User: How can a small helical binder grip a surface where acidic and basic side chains mingle with nonpolar patches and loops, when burying an unpaired charge is so costly? The target is small ribosomal subunit protein eS6.

Target sequence: MFKVVIGDPKTGKSYQVELKEPSSRALLGKRIGDSFDGGLVGLPGYELQITGGTDKDGFPMRPDLPGPGHHRALLSGGPGYHPRKKGERRRKRVHGNVVAEDIRQINAKIVKYGEKPVEELLKPPEEKKQPQA

Starting minibinder: GEYEYSEEYEAKMEAFRQRMMAPQKEYIRELFQAGERENAYAALKNFYMSSTYTDANKQEAKDFYLEEASQ

The predicted pose of the binder on its target:
Amino acid sequence: MFKVVIGDPKTGKSYQVELKEPSSRALLGKRIGDSFDGGLVGLPGYELQITGGTDKDGFPMRPDLPGPGHHRALLSGGPGYHPRKKGERRRKRVHGNVVAEDIRQINAKIVKYGEKPVEELLKPPEEKKQPQA
Amino acid sequence: GEYEYSEEYEAKMEAFRQRMMAPQKEYIRELFQAGERENAYAALKNFYMSSTYTDANKQEAKDFYLEEASQ
């Protein structure tokens, strides 16, 4: 199960969709920068791009760290480390750039829009029926 | 900085790919069987376009996709 935070750059709004088994399996193996079809999160016709994420232990994904899993990486800066002196490096616990089962949250942005507005597709208050049969 | 590539890292990646492929193929098949064609194509496209899987992994998914799409 992943929490997918979807950013809409046109409106500045964010939406949160819970992606459960079995559909969550479709994002396993994606890297930061990979795109996926919005149909997986209830946005048919849309395209989303993974921008980051957070693992279950709270460590951020880094785009420059290959692979799944979290590691102690020697960092010069960026996600997970803000140096106090220029050139200072420290080992910090961060997650690689690949989505795996140890990820809690995936951050994505809309890069292609479908015909229906995000607000219509993701509104929660009415009984929402998926096409089932 | 460059990250050190190792045999241990490559073995973890191959084990990860093997672990993820089977349930993903099963999920895609279930979507087709349930009539959720848009979601099925989205999931198949996402698997095929993933940069993590090898050409051999993608060929296996391609064979499955051609079979399902012809039904």

Model: It has to cover nonpolar surface while giving the polar groups it buries new partners. All structures and changes in binding here come from computation, with nothing measured. The starting design, our first running best, has no reliably predicted placement on the target.

User: What does N39S+S51Y do to the binder?

Model: The pair is computed to be unfavorable. It shortens a polar side chain in helix 2 and puts an aromatic ring in the following loop. Neither design docks convincingly, so contacts cannot explain the difference.

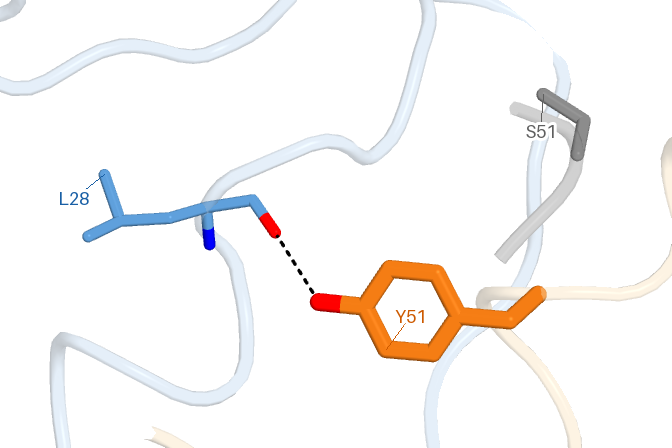
S51Y near target L28, with the old binder laid onto the new pose; close-ups show old side chains in gray, new ones in orange and target residues in blue. The close-ups each come from a single predicted structure, whose polar contacts are dashed; some don't hold up in repeat predictions, and the text doesn't count them.

User: And N46E+S51I?

Model: This candidate is also computed to be unfavorable. Helix 2 gains an acid and the loop trades a hydroxyl for a branched hydrocarbon, but the binding mode stays uncertain. The start remains the running best.

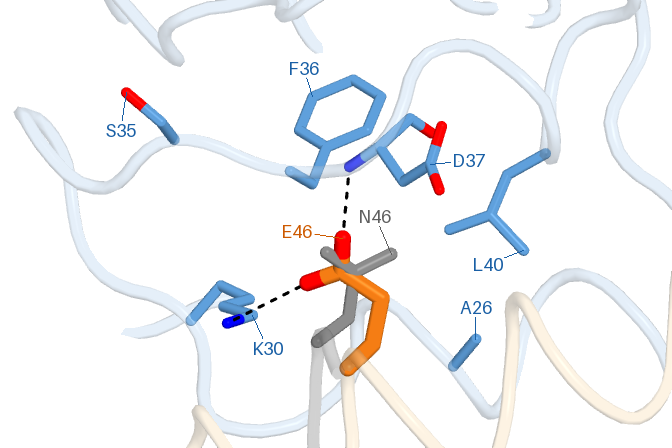
N46E with target K30, F36, D37 and L40.

User: What about P23L+A42L?

Model: The computed change is favorable, making this the running best. A definite pose emerges, with binder L42 in helix 2 resting against target D37 and binder L23 in helix 1 grazing target L28 and E101. Removing proline may steady helix 1, while leucine at 42 reaches farther than alanine, though their contributions cannot be separated.

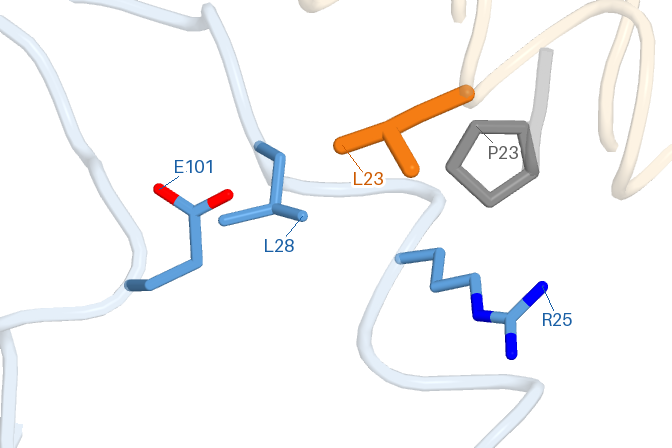
P23L with target R25, L28 and E101.

User: With those leucines in place, how does R19Y+T52S fare?

Model: It is computed to be unfavorable, and the placement becomes unreliable. In the running best, binder R19 forms a salt bridge with target E101, and binder T52 hydrogen-bonds to the backbone of target G29. Tyrosine cannot supply the charge, while serine keeps the hydroxyl but lacks a methyl that may help orient it.

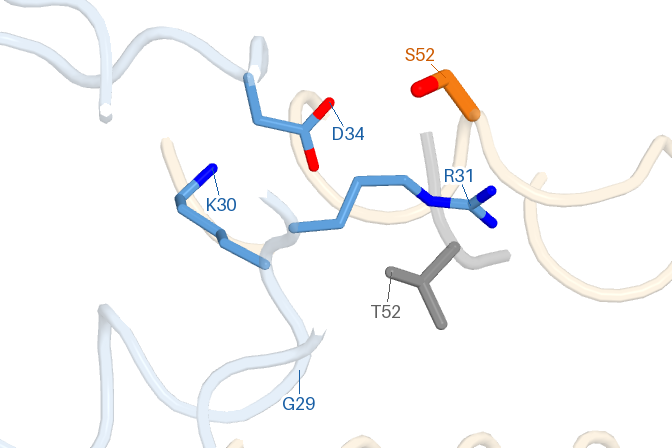
T52S laid onto the earlier pose, with target G29, K30, R31 and D34.

User: What happens with Q24F+N46E?

Model: Predicted binding is essentially unchanged, so neither mutation is kept. Binder Q24 gives up a hydrogen bond to the backbone of target R25, and F24 finds no lasting partner. Binder E46 keeps the asparagine's hydrogen bonds to target K30 and D37, adds a salt bridge with K30, and lies against A26, F36 and L40. It also brings negative charge near D37, so gains and costs may cancel.

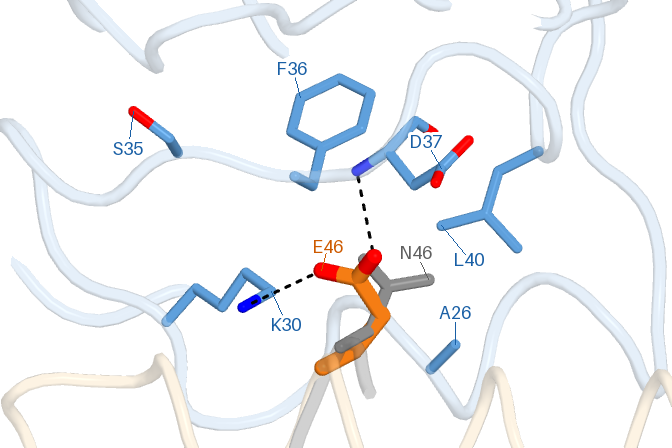
N46E among target A26, K30, F36, D37 and L40.

User: And K12T+S50W?

Model: That combination is computed to be strongly unfavorable, leaving no trustworthy pose. Binder K12 has no persistent target contact, whereas binder S50 hydrogen-bonds to target K30. Tryptophan may crowd that polar spot, although threonine could also weaken helix 1.

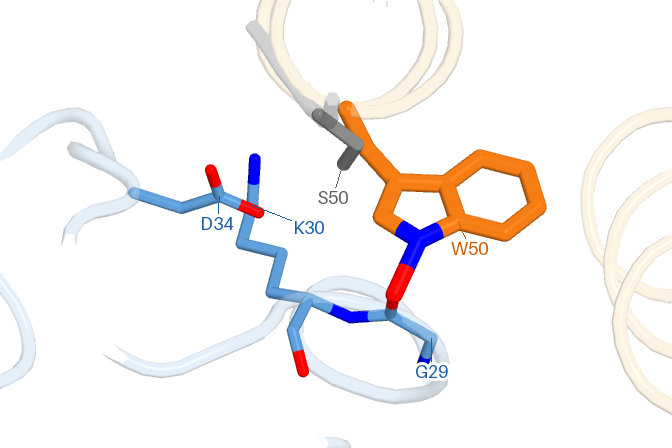
S50W with target G29, K30 and D34.

User: What comes of R19L+E30R?

Model: The computed effect is unfavorable, with no dependable docking. Both mutations remove salt bridges from helix 1: binder R19 to target E101, and binder E30 to target R25. Leucine leaves an acid unmatched, and arginine at 30 would probably repel the target's arginine.

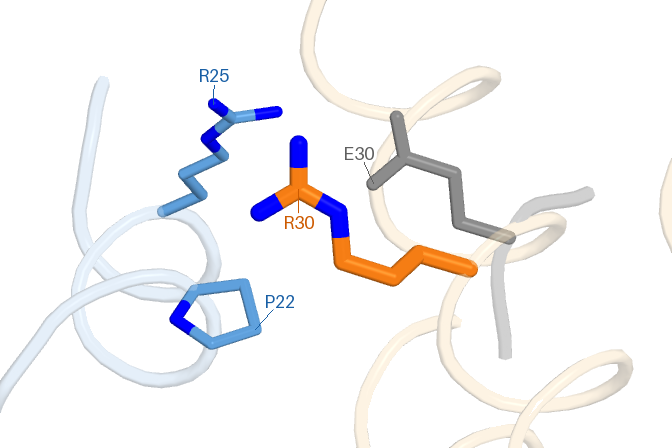
E30R with target P22 and R25.

User: How about Y9R+F16Y+Y27K+M49W?

Model: Together they are computed to be very unfavorable, and the pose can no longer be trusted. In the running best, binder Y9 lies on target P66, F16 on G29, P68, V98 and A100, Y27 on P22, S23, R25 and A26, and M49 on S35, F36 and E47. Exchanging two rings for positive charges, adding a hydroxyl in a nonpolar patch and enlarging 49 could each disturb that fit.

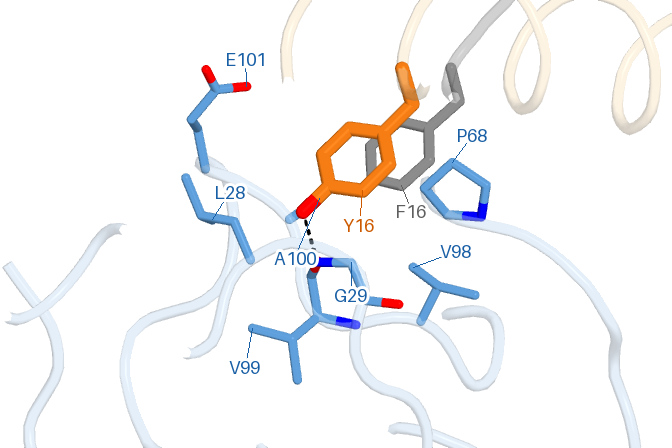
F16Y with target G29, P68, V98 and A100.

User: And Y9F+Q24F+N46E+M49K?

Model: This set is computed to be favorable and becomes the running best. Binder F9 covers target G67 as well as P66, and binder K49 exchanges methionine's packing for a salt bridge with target E47. Binder E46 again pairs with target K30, while F24 still lacks a steady contact. Target R25 switches its salt bridge from binder E30 to E26. Since Q24F+N46E alone is neutral, the gain appears to need Y9F, M49K or both.

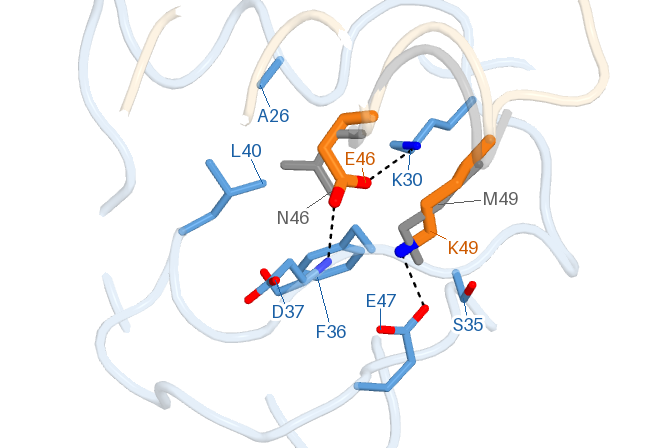
N46E and M49K with target K30, F36, D37 and E47.

User: Building on that, what does L23F+Y53E do?

Model: It is computed to be highly unfavorable, and the docking turns uncertain. In the running best, binder L23 sits against target E101 and binder Y53 hydrogen-bonds to the backbone of target L28. A ring may fit poorly at 23, and glutamate probably cannot reproduce the tyrosine's contact.

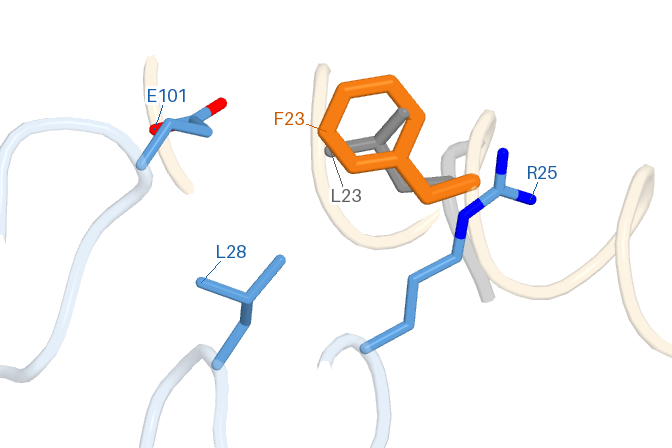
L23F with target R25, L28 and E101.

User: What about L42A+S51P?

Model: The computed result is strongly unfavorable. Binder L42 leans on target D37 and L40, which alanine fails to reach. Binder S51 hydrogen-bonds to target D34 through backbone and side chain; proline, lacking both an amide hydrogen and a hydroxyl, merely rests against R31 and D34. The salt bridge from binder K49 to target E47 also disappears, suggesting that the disturbance spreads.

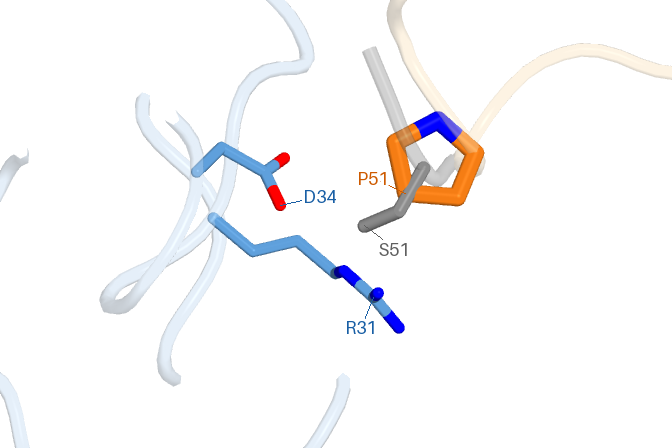
S51P with target R31 and D34.

User: And E46H+S51L?

Model: These are computed to be very unfavorable, with no clear binding mode. Histidine lacks the negative charge that binder E46 offers target K30, and leucine lacks the hydroxyl that binder S51 offers target D34. Either loss could loosen this part of the interface.

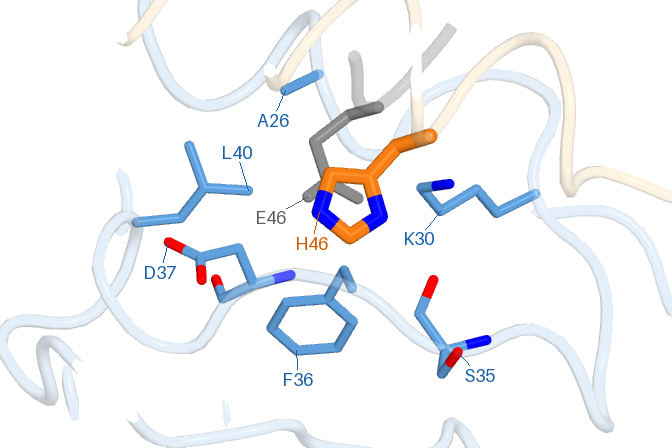
E46H with target K30, F36, D37 and L40.

User: How does Y5G+A61L turn out?

Model: It is computed to be strongly favorable and is carried forward as the running best. The mutated residues' contacts do not explain why: binder Y5 gives up its packing on target P66, and position 61 in helix 3 has no steady target contact before or after. Elsewhere, binder F24 now settles on target R25 and A26, and binder E46 reaches A26, while binder L23 leaves target E101. The helices may be seating differently.

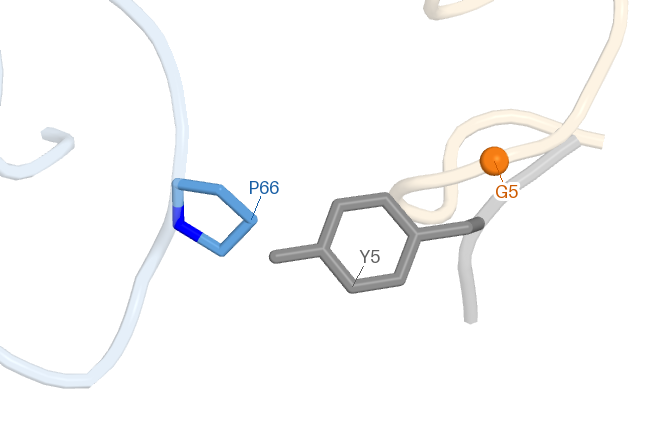
Y5G with target P66.

User: From there, what does F24Y+E46D do?

Model: Though chemically conservative, the pair is computed to be very unfavorable. Binder F24 covers target R25, A26 and L28, but tyrosine retains only A26. Aspartate at 46 keeps the backbone hydrogen bonds, yet loses the salt bridge to target K30 and the packing on A26, K30 and L40. Reach therefore seems to matter alongside charge, though the added hydroxyl at 24 may share the cost.

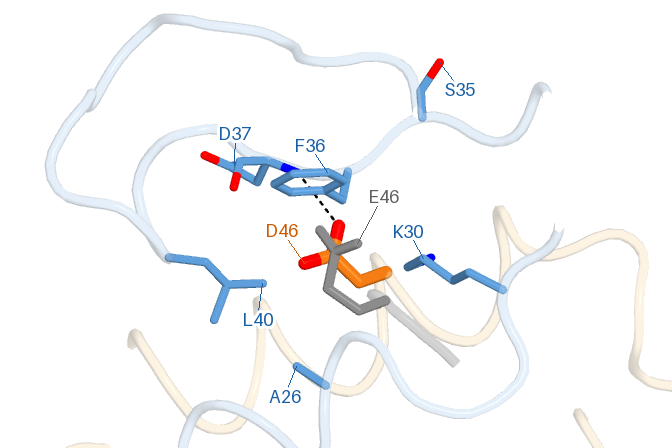
E46D with target A26, K30, F36, D37 and L40.

User: And F16A+L23V+K49E+Y53G?

Model: The computed change is strongly unfavorable, and no convincing pose remains. Alanine removes the binder ring covering target P68, V98 and A100, and valine shortens a side chain now lying on target R25. Glutamate at 49 would face target E47 with like charge, and glycine strips away the tyrosine beside target L28 and G29. Any of these could contribute.

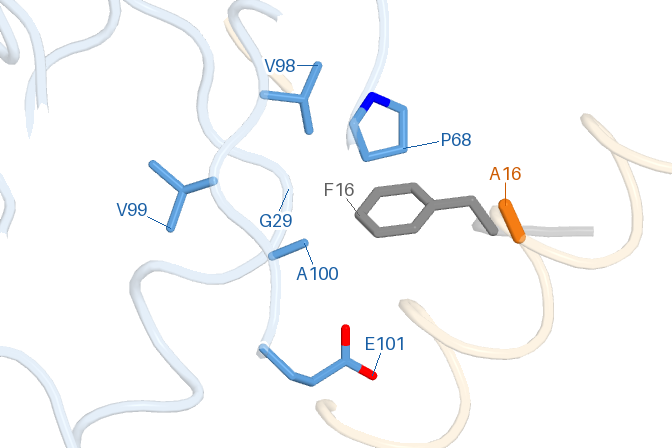
F16A laid onto the earlier pose, with target G29, P68, V98 and A100.

User: What about L23M+E26V+E46P+S51M?

Model: This candidate is computed to be highly unfavorable, and its placement is doubtful. It removes the binder acids that pair with target R25 and K30, along with the hydroxyl that meets target D34. Proline may also distort helix 2, so little can be inferred about the milder methionine swap at 23.

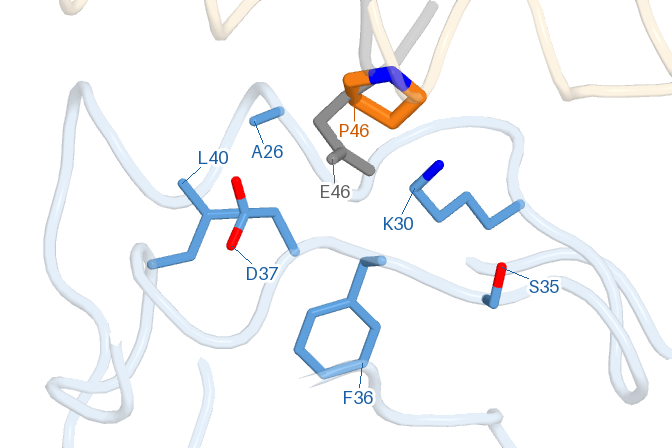
E46P laid onto the earlier pose, with target K30, F36, D37 and L40.

User: How does L23F+K49R fare?

Model: It is computed to be unfavorable. Binder F23 keeps the backbone hydrogen bond to target R25 but moves its packing from R25 to L28. Binder R49 preserves the salt bridge with target E47 and adds contact with F36. The contacts show no obvious cause, though the larger side chains may fit less comfortably.

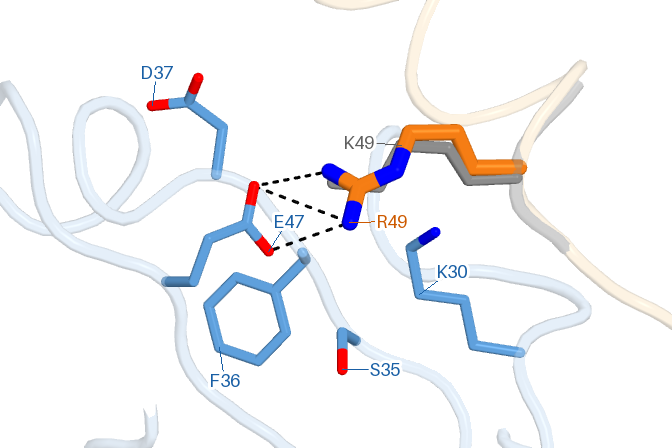
K49R with target S35, F36 and E47.

User: And F9W+E46W?

Model: The pair is computed to be strongly unfavorable. Binder W9 adds target H71 to its contacts with P66 and G67, but binder W46 abandons the glutamate's salt bridge and hydrogen bonds, lying on target P22 and A26 instead. The pose shifts, and binder E26 loses its salt bridge with target R25. Added bulk apparently does not make up for the lost polar pairings.

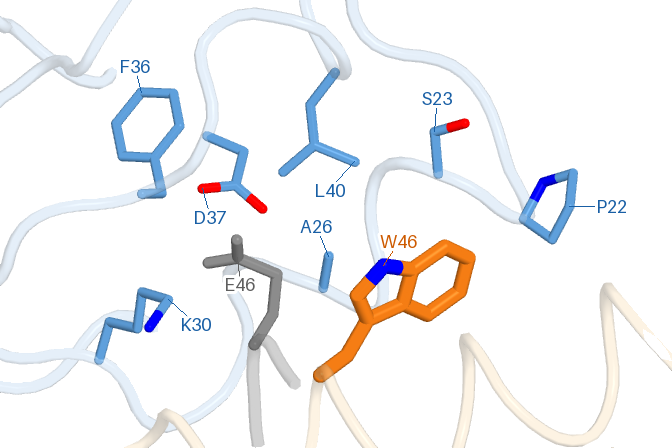
E46W with target P22, A26, K30, F36 and D37.

User: Which design comes out best overall?

Model: It is the one carrying Y5G+Y9F+P23L+Q24F+A42L+N46E+M49K+A61L. Its predicted binding is far better than the start's, and its modelled interface is confident.

Final sequence: GEYEGSEEFEAKMEAFRQRMMALFKEYIRELFQAGERENAYLALKEFYKSSTYTDANKQELKDFYLEEASQ

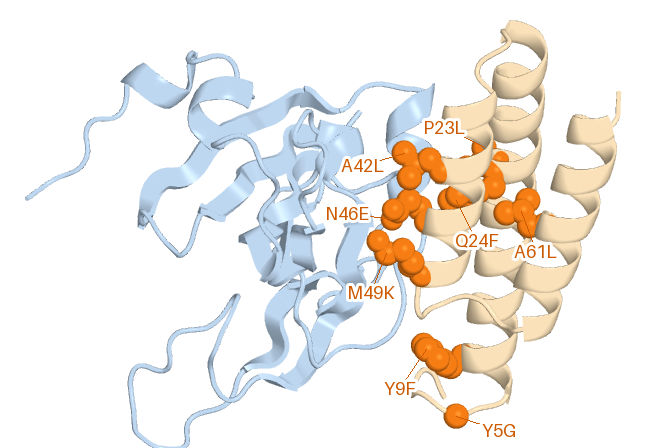
The whole final complex, with the target pale blue, the binder pale orange and side chains that differ from the start as orange spheres.

User: So what does this target want from a binder?

Model: The predictions favor a nonpolar face on helix 1. Binder F9, M13 and F16 cover target P66 to P68, with F16 also reaching V98 and A100, while binder M20, L23, F24 and Y27 cover the stretch from target P22 to L28. On helix 2, binder L42 meets target D37 and L40.

Around that packing, they favor matched charges: binder R19 for target E101, E26 for R25, K49 for E47, and a full-length glutamate at 46 for K30. The binder's loop supplies hydroxyls, with S50 meeting target K30, S51 meeting D34, and T52 and Y53 reaching the backbone of G29 and L28.

Because the mutations come in groups, single-position preferences remain inferences. Still, the predictions argue against removing or reversing those charges, putting bulky residues at 50 or 51, placing proline at 46 or 51, shrinking F16 or L42, and adding hydroxyls to F16 or F24.